# Binder mutations on a 4a-hydroxytetrahydrobiopterin dehydratase, one mutant at a time

The target is 4a-hydroxytetrahydrobiopterin dehydratase from Bathycoccaceae, possibly a single domain of it.

Target sequence: MDEKSSCEGACSRDTPRLSESSIEEGLRQRPLWRRTADGRAISRAFTSKNWSAAMEFLNAVSVVAEREGHHPDVAIKNYRDVEVVIATHAIGGLSRFDFILAAKIDAECAATYSPKWARENGLA

Starting binder, a 68-residue minibinder: GGSSESDDEEEERILKNQRESLRALAKRYRRQAEEAKRNGKDSEIFEIIAAAYAEDLRNVERKLAAYQ

Structure prediction before any mutation:
Amino acid sequence: MDEKSSCEGACSRDTPRLSESSIEEGLRQRPLWRRTADGRAISRAFTSKNWSAAMEFLNAVSVVAEREGHHPDVAIKNYRDVEVVIATHAIGGLSRFDFILAAKIDAECAATYSPKWARENGLA
Amino acid sequence: GGSSESDDEEEERILKNQRESLRALAKRYRRQAEEAKRNGKDSEIFEIIAAAYAEDLRNVERKLAAYQ
């Protein structure tokens, strides 16, 4: 059975883990992203303006993910609450690929926030 | 339905825009790596991201060379 199916083209069980100092410094410069409670992933969550804005953001994420060969978990809940979770599943943790993808999502995927959410979170 | 000449012109324009964006991003992350070093902080993550953008830039430059 092929154990590498979750890291399509980019990741394997041999993929190096990032050091804790690299993770800490990477997140310090990425205020939109937080480490998950189990420490194995990074996530970005926000309330979009509406369903269409949520879908537009995630469609842009899809383009980046396909280009990078690294695919996050994504969700829309309550019709406009968006979550993106990035991890290197083959190692059960974080690798350089997770932060490369987060950087490219931030650079290339525009989010249209709920105005109220943006104000409450210091983005408006 | 456009001509192949029109498609080539659009592709070249897209690549030139990508080149400019990638130059700026690679430069930004290189500067962040140098700032981290000056402050005694771990620079590795910024070097990783800068290298990723530098590789993307080389790929775009290679594609653009086909139009010269």

Every structure and every verdict below was computed by structure prediction; none was measured at the bench.

## 1. E to D at position 44, Y to R at position 53

Both positions are on the binder's second helix. E44 hydrogen-bonded to the target's S22, and Y53 lay against the target's K104.

Together, the mutations were predicted to be very harmful, so the starting design remained the best. The model gave no trustworthy placement for this mutant, so its new contacts can't be read. A likely factor is that R53 put a positive charge near K104, where an aromatic ring had been. Aspartate keeps the acid of E44 but is shorter, and this pair can't say which mutation did the damage.

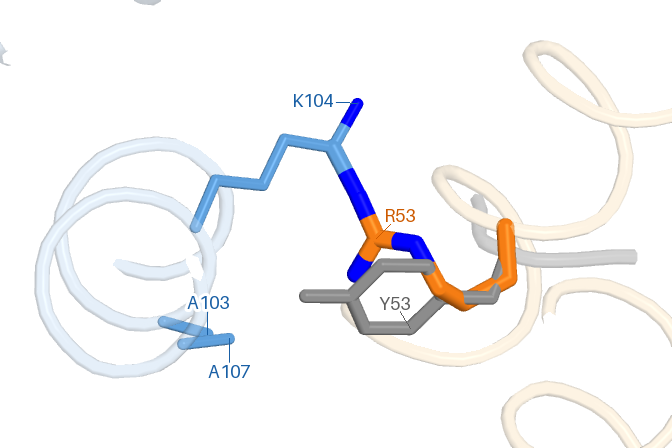
Close-up of Y to R at position 53, with the old side chain in gray, the new one in orange and the target's A103, K104 and A107 in blue. In every panel, a dashed line is a polar contact in that particular model; some don't hold up in repeat predictions, and the text doesn't count them.

## 2. E to G at position 44

This mutant tested position 44 alone. In the best design so far, still the starting one, E44 held its hydrogen bond to the target's S22.

Removing that side chain was predicted to be severely harmful, and the mutation was dropped. The binder docked differently, and G44 had no lasting contact with the target. Glycine has no side chain to replace the lost hydrogen bond, which probably contributed.

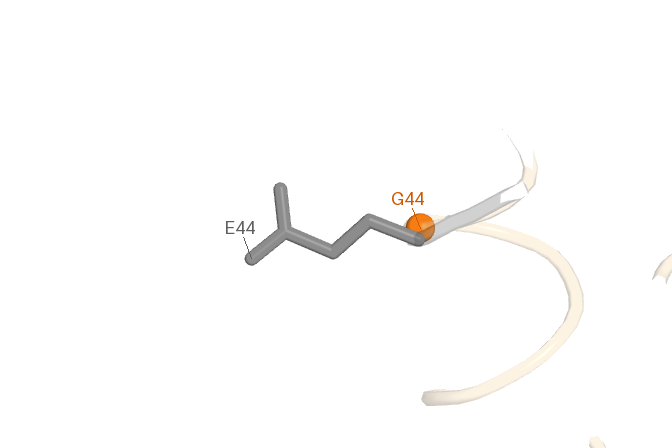
Close-up of E to G at position 44, with the old binder laid onto the new pose; no target residue is close enough to be drawn.

## 3. Y to R at position 29

Y29 is on the binder's first helix, where it hydrogen-bonded to the target's R30.

The arginine was predicted to be far more harmful than helpful, and Y29 was kept. R29 now sat near R30 with no hydrogen bond between them. Elsewhere, the binder's D42 no longer rested on the target's S21, and I45 lost L18. I49 did gain contact with I100, but D56 came near E108, another acid. The simplest inference is repulsion between two positive charges at position 29.

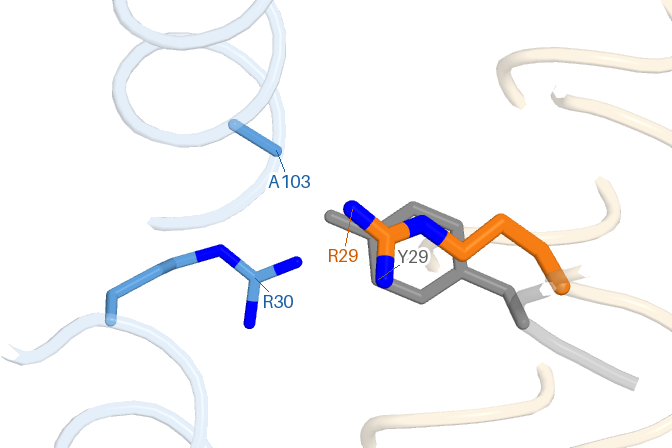
Close-up of Y to R at position 29, with the target's R30 and A103.

## 4. I to K at position 48

I48, on the second helix, nestled against the target's R96 and I100.

Lysine here was predicted to be highly harmful, leaving the best design so far unchanged. No reliable docking emerged, so there are no new contacts to describe. Lysine swaps a greasy side chain for a charged one, a poor match for I100 and of the same charge as R96. That is a plausible reason for the loss.

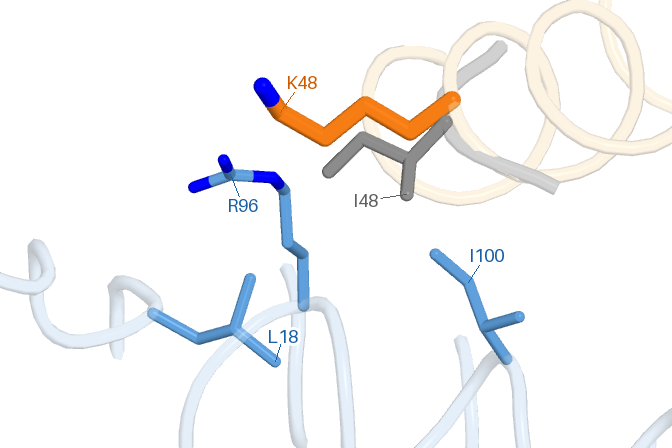
Close-up of I to K at position 48, laid onto the earlier design's pose, with the target's L18, R96 and I100.

## 5. E to R at position 44

Position 44 again, with the opposite charge this time. The glutamate being replaced was still hydrogen-bonded to the target's S22.

The prediction was again strongly harmful, and E44 stayed. The model couldn't place this mutant with any certainty. Arginine can hydrogen-bond too, so the ability to form such bonds was evidently not enough. The change from a negative to a bulkier, positive side chain may be what this spot resists.

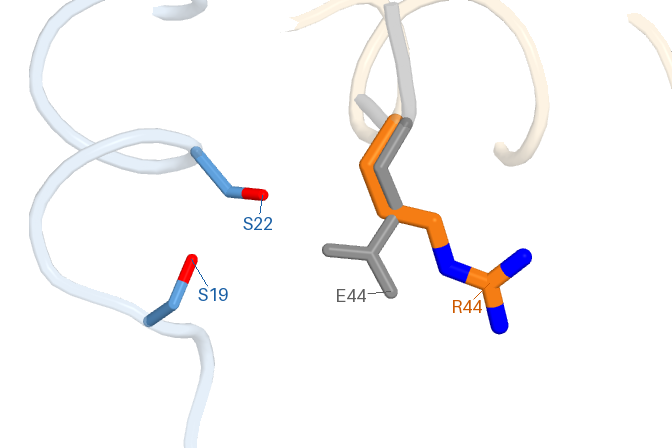
Close-up of E to R at position 44, laid onto the earlier design's pose, with the target's S19 and S22.

## 6. F to K at position 46, A to G at position 52

Both residues are on the second helix. F46 covered the target's E25 and Q29, while A52 touched I100.

As a pair, the mutations were predicted to be very harmful, and neither was carried forward. The predicted docking was too uncertain to interpret. Losing the broad aromatic surface of F46 may have mattered, even though lysine's charge could in principle suit E25. Glycine also removes the small nonpolar group facing I100, so the blame can't be divided.

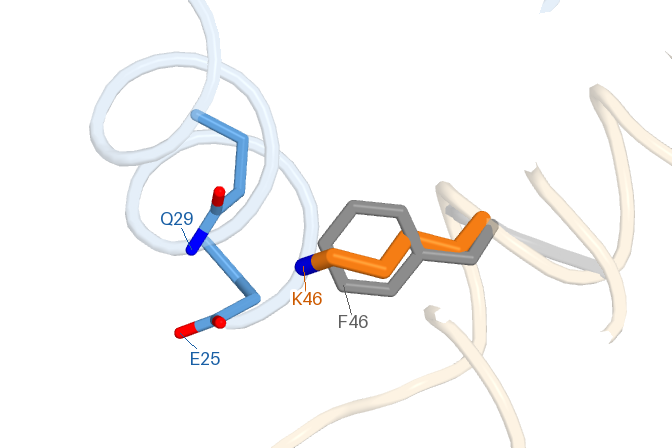
Close-up of F to K at position 46, laid onto the earlier design's pose, with the target's E25 and Q29.

## 7. D to S at position 42, E to R at position 44

D42 is in the loop just before the second helix, where it both touched and hydrogen-bonded to the target's S21. E44 hydrogen-bonded to the neighboring S22.

This double mutant was predicted to be severely harmful, so both acids remained in the best design so far. Once more, no dependable docking was found. R44 had already been predicted to be harmful alone, so this result says little about S42.

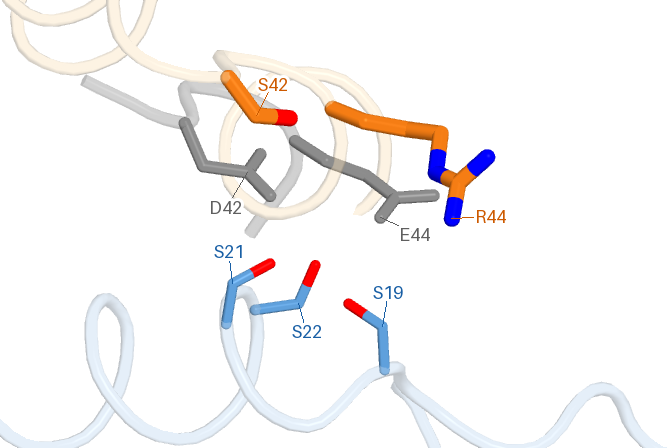
Close-up of D to S at position 42 and E to R at position 44, with the target's S19, S21 and S22.

## 8. K to L at position 41, I to V at position 49

K41, in the loop, only grazed the target's E25. I49, on the second helix, rested on A103.

The combination was predicted to be strongly harmful and was set aside. Yet L41 still grazed E25, and V49 still rested on A103. The losses were nearby: D42 came away from S21, and both I45 and F46 came away from E25. Y53 gained a hydrogen bond to E108. Leucine lacks the positive charge that suits E25, and valine is slightly smaller than isoleucine, but the contacts don't show which change mattered.

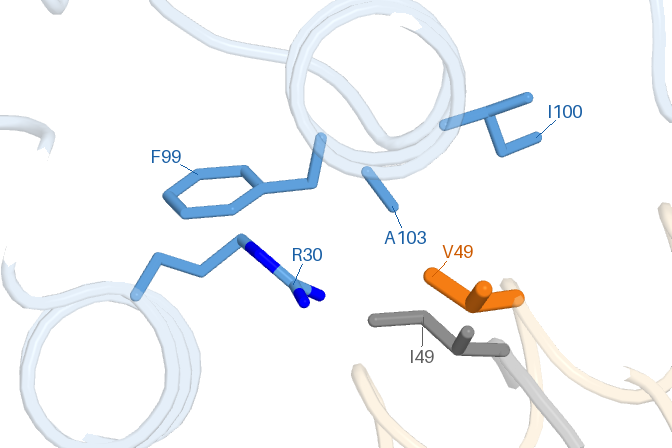
Close-up of I to V at position 49, with the target's R30, F99, I100 and A103.

## 9. D to N at position 42

In the best design so far, D42 touched and hydrogen-bonded to the target's S21. Asparagine is nearly the same size but carries no charge.

This mutation was predicted to be helpful, and N42 became part of the best design so far. N42 hydrogen-bonded to both S21 and S22, and the binder's E55 gained a hydrogen bond to the backbone of S5. A neutral, polar side chain probably suits this pair of serines well.

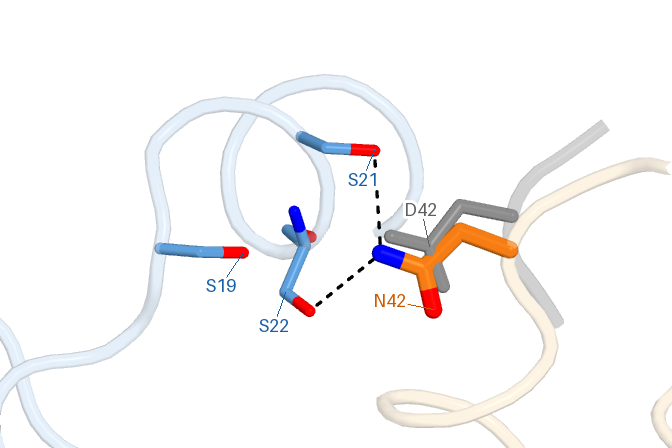
Close-up of D to N at position 42, with the target's S19, S21 and S22.

## 10. A to Q at position 51, A to S at position 52

Both alanines are on the second helix. A51 made only slight contact with the target's S5, while A52 lay against I100.

The pair was predicted to be harmful, though less drastically than many of the mutants above, and both alanines stayed. Q51 had no lasting contact. S52 kept I100 and added a hydrogen bond to K104, so the listed contacts don't explain the decline.

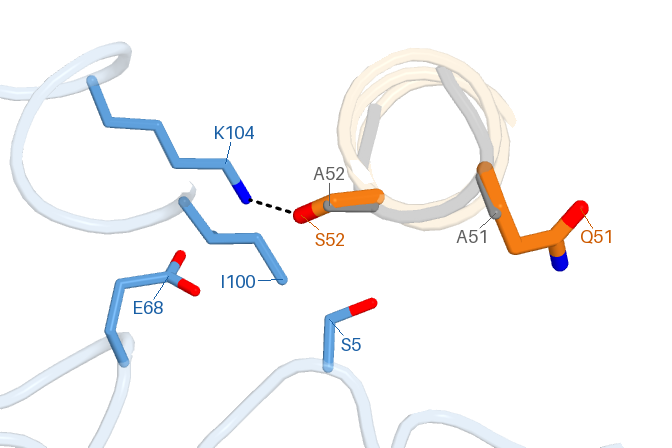
Close-up of A to Q at position 51 and A to S at position 52, with the target's S5, E68, I100 and K104.

## 11. Q to F at position 18, F to Y at position 46

Q18, on the first helix, had no steady contact with the target. F46, on the second, covered E25 and Q29.

Together they were predicted to be very harmful, and the best design so far was left alone. The binder shifted on the target. F18 lay against R67, Y46 kept its two neighbors and hydrogen-bonded to both, and the binder's L25 reached A107. These gains don't account for the verdict.

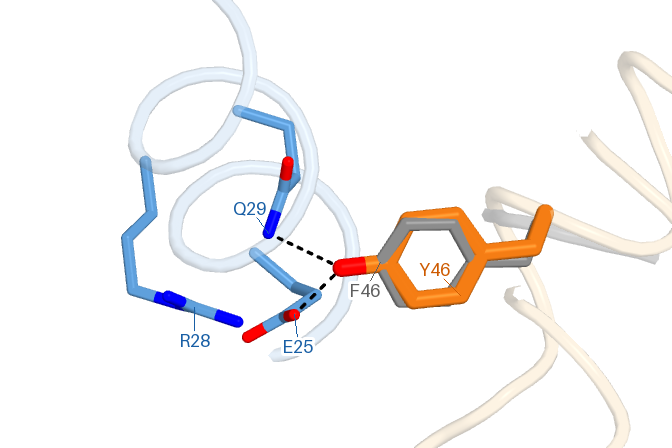
Close-up of F to Y at position 46, with the target's E25, R28 and Q29.

## 12. Q to F at position 18

This mutant carried the position 18 mutation alone, replacing a glutamine that had no steady contact with the target.

It too was predicted to be highly harmful, so Q18 stayed. F18 again lay against the target's R67. Phenylalanine alone is therefore enough for a large predicted loss, and Y46 can't be blamed for the previous result. The added contact doesn't reveal why.

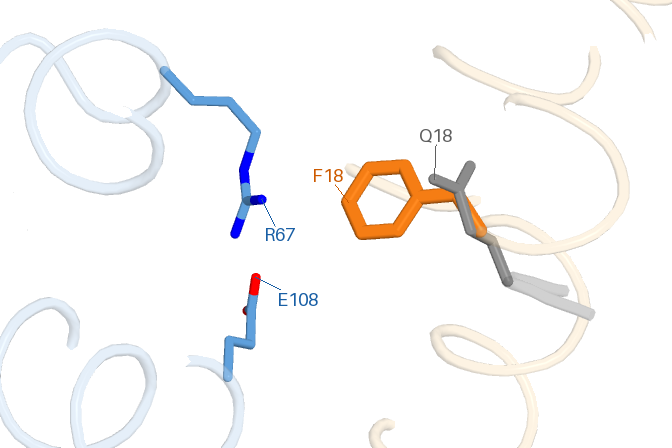
Close-up of Q to F at position 18, with the target's R67 and E108.

## 13. Q to L at position 32, A to S at position 52

Q32, on the first helix, made slight contact with the target's Q29. A52, on the second, lay against I100.

The pair was predicted to be helpful, and both mutations joined N42 in the best design so far. L32 now rested firmly on Q29, while S52 kept I100 and hydrogen-bonded to K104. The binder's K41 also settled against E25. Serine is small enough to stay beside I100 while offering a polar group to K104, but the gain can't be assigned to either mutation alone.

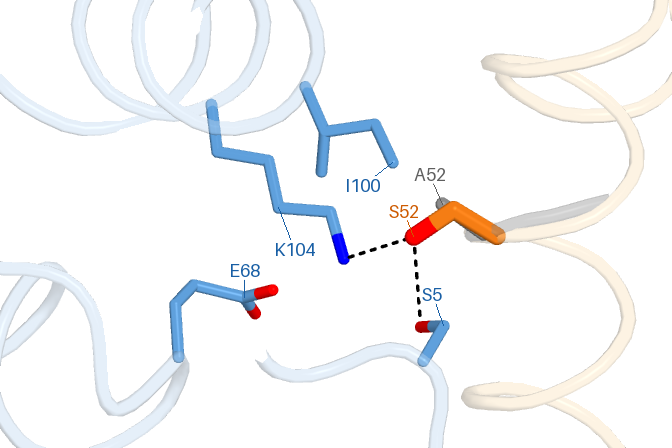
Close-up of A to S at position 52, with the target's S5, E68, I100 and K104.

## 14. I to A at position 48

I48 still lay against the target's R96 and I100 in the best design so far.

Trimming it to alanine was predicted to be harmless, with no clear gain or loss, so I48 was kept. A48 held on to R96 but not I100, and I45 lost E25. In return, N42 touched S22 and I49 touched F99. Alanine is small but still nonpolar, which may be why it was tolerated where lysine was not.

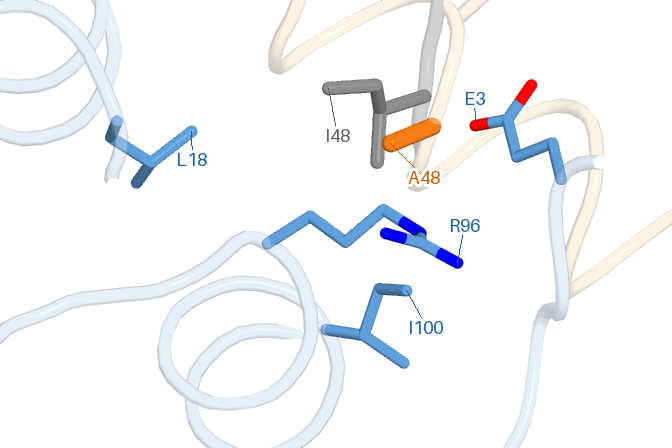
Close-up of I to A at position 48, with the target's E3, L18, R96 and I100.

## 15. K to R at position 41, F to P at position 46

K41, in the loop, rested on the target's E25. F46, on the second helix, covered E25 and Q29.

The two mutations were predicted to be strongly harmful and went no further. R41 kept E25 but came near R28, which has the same charge. P46 had only a faint contact with Q29, and I45 exchanged E25 for S22. Proline lacks the aromatic ring and tends to disrupt helices, a likely but unproven cause given the second mutation.

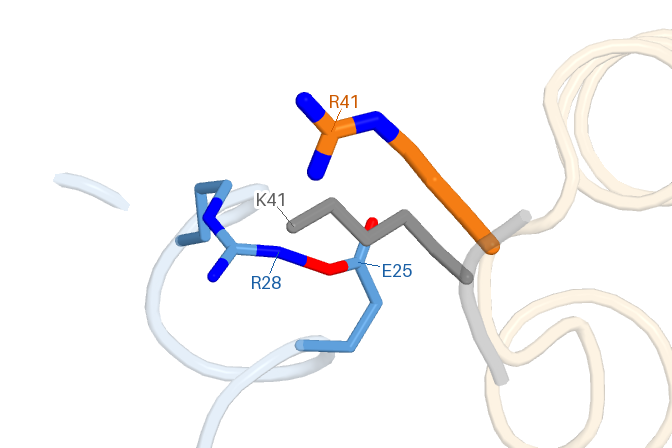
Close-up of K to R at position 41, with the target's E25 and R28.

## 16. I to T at position 48, E to Q at position 55

Both positions are on the second helix. I48 lay against the target's R96 and I100, and E55 hydrogen-bonded to S5.

This mutant was predicted to be severely harmful, and the best design so far stood. The binder docked differently, with T48 against P31 and Q55 against Q29. Since alanine was tolerated at position 48, smaller size alone is a weak explanation. Threonine's polarity may matter, as may the lost charge at position 55.

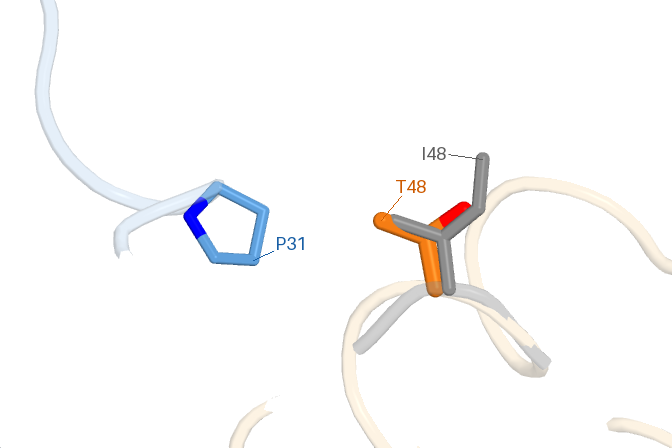
Close-up of I to T at position 48, with the old binder laid onto the new pose and the target's P31.

## 17. E to K at position 44, D to A at position 56

E44 hydrogen-bonded to the target's S22. D56, further along the second helix, formed a salt bridge with K104 despite having the acidic E68 nearby.

Together, the mutations were predicted to be very harmful, and both acids were retained. No credible docking was available to read. Lysine reverses the charge at position 44, and alanine can't form the salt bridge, so either loss could have contributed.

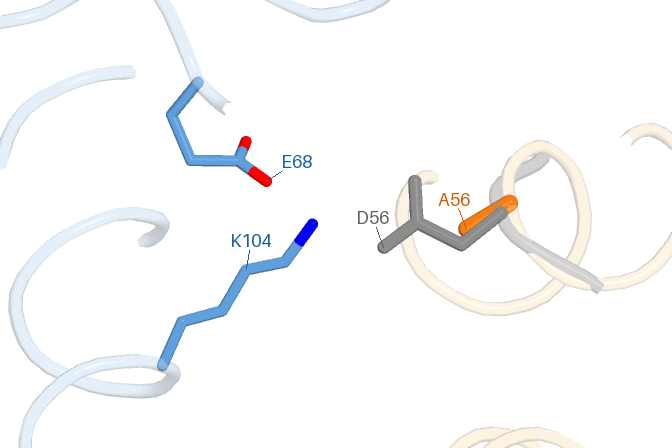
Close-up of D to A at position 56, laid onto the earlier design's pose, with the target's E68 and K104.

## The best design overall

The overall best was the mutant from section 13, which carries N42, L32 and S52. It was predicted to be better than the starting design.

Best design sequence: GGSSESDDEEEERILKNQRESLRALAKRYRRLAEEAKRNGKNSEIFEIIAASYAEDLRNVERKLAAYQ

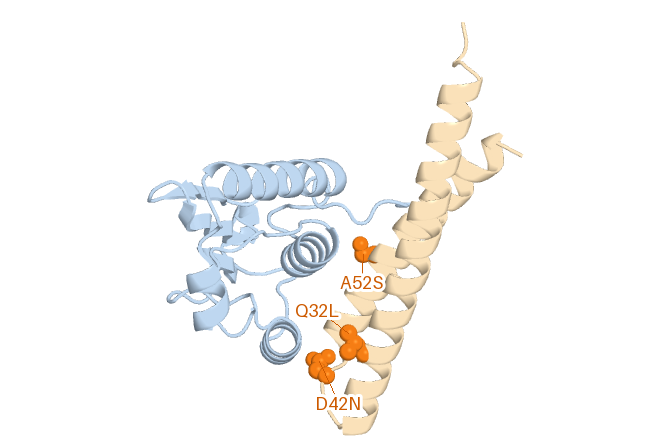
The whole complex, with the target in pale blue, the binder in pale orange and the side chains that differ from the start as orange spheres.

## What this target wants from a binder

The predictions favor a second helix that presents an acid at position 44 to the target's S22. Glycine and arginine each failed there alone, and aspartate and lysine failed in company. Just before it, position 42 favored neutral asparagine facing S21 and S22.

Position 48 should stay nonpolar beside R96 and I100: isoleucine and alanine scored alike, lysine fared badly, and threonine failed alongside another mutation. Keeping phenylalanine at position 46, over E25 and Q29, is the cautious choice, although every replacement there was tested with a partner.

Near K104, serine at position 52 and the acid at position 56 look suitable, and a positive charge at position 53 looks risky, but none of these was isolated. On the first helix, avoid arginine at position 29, facing R30, and phenylalanine at position 18. Leucine at position 32 is promising, though it was tested only together with S52.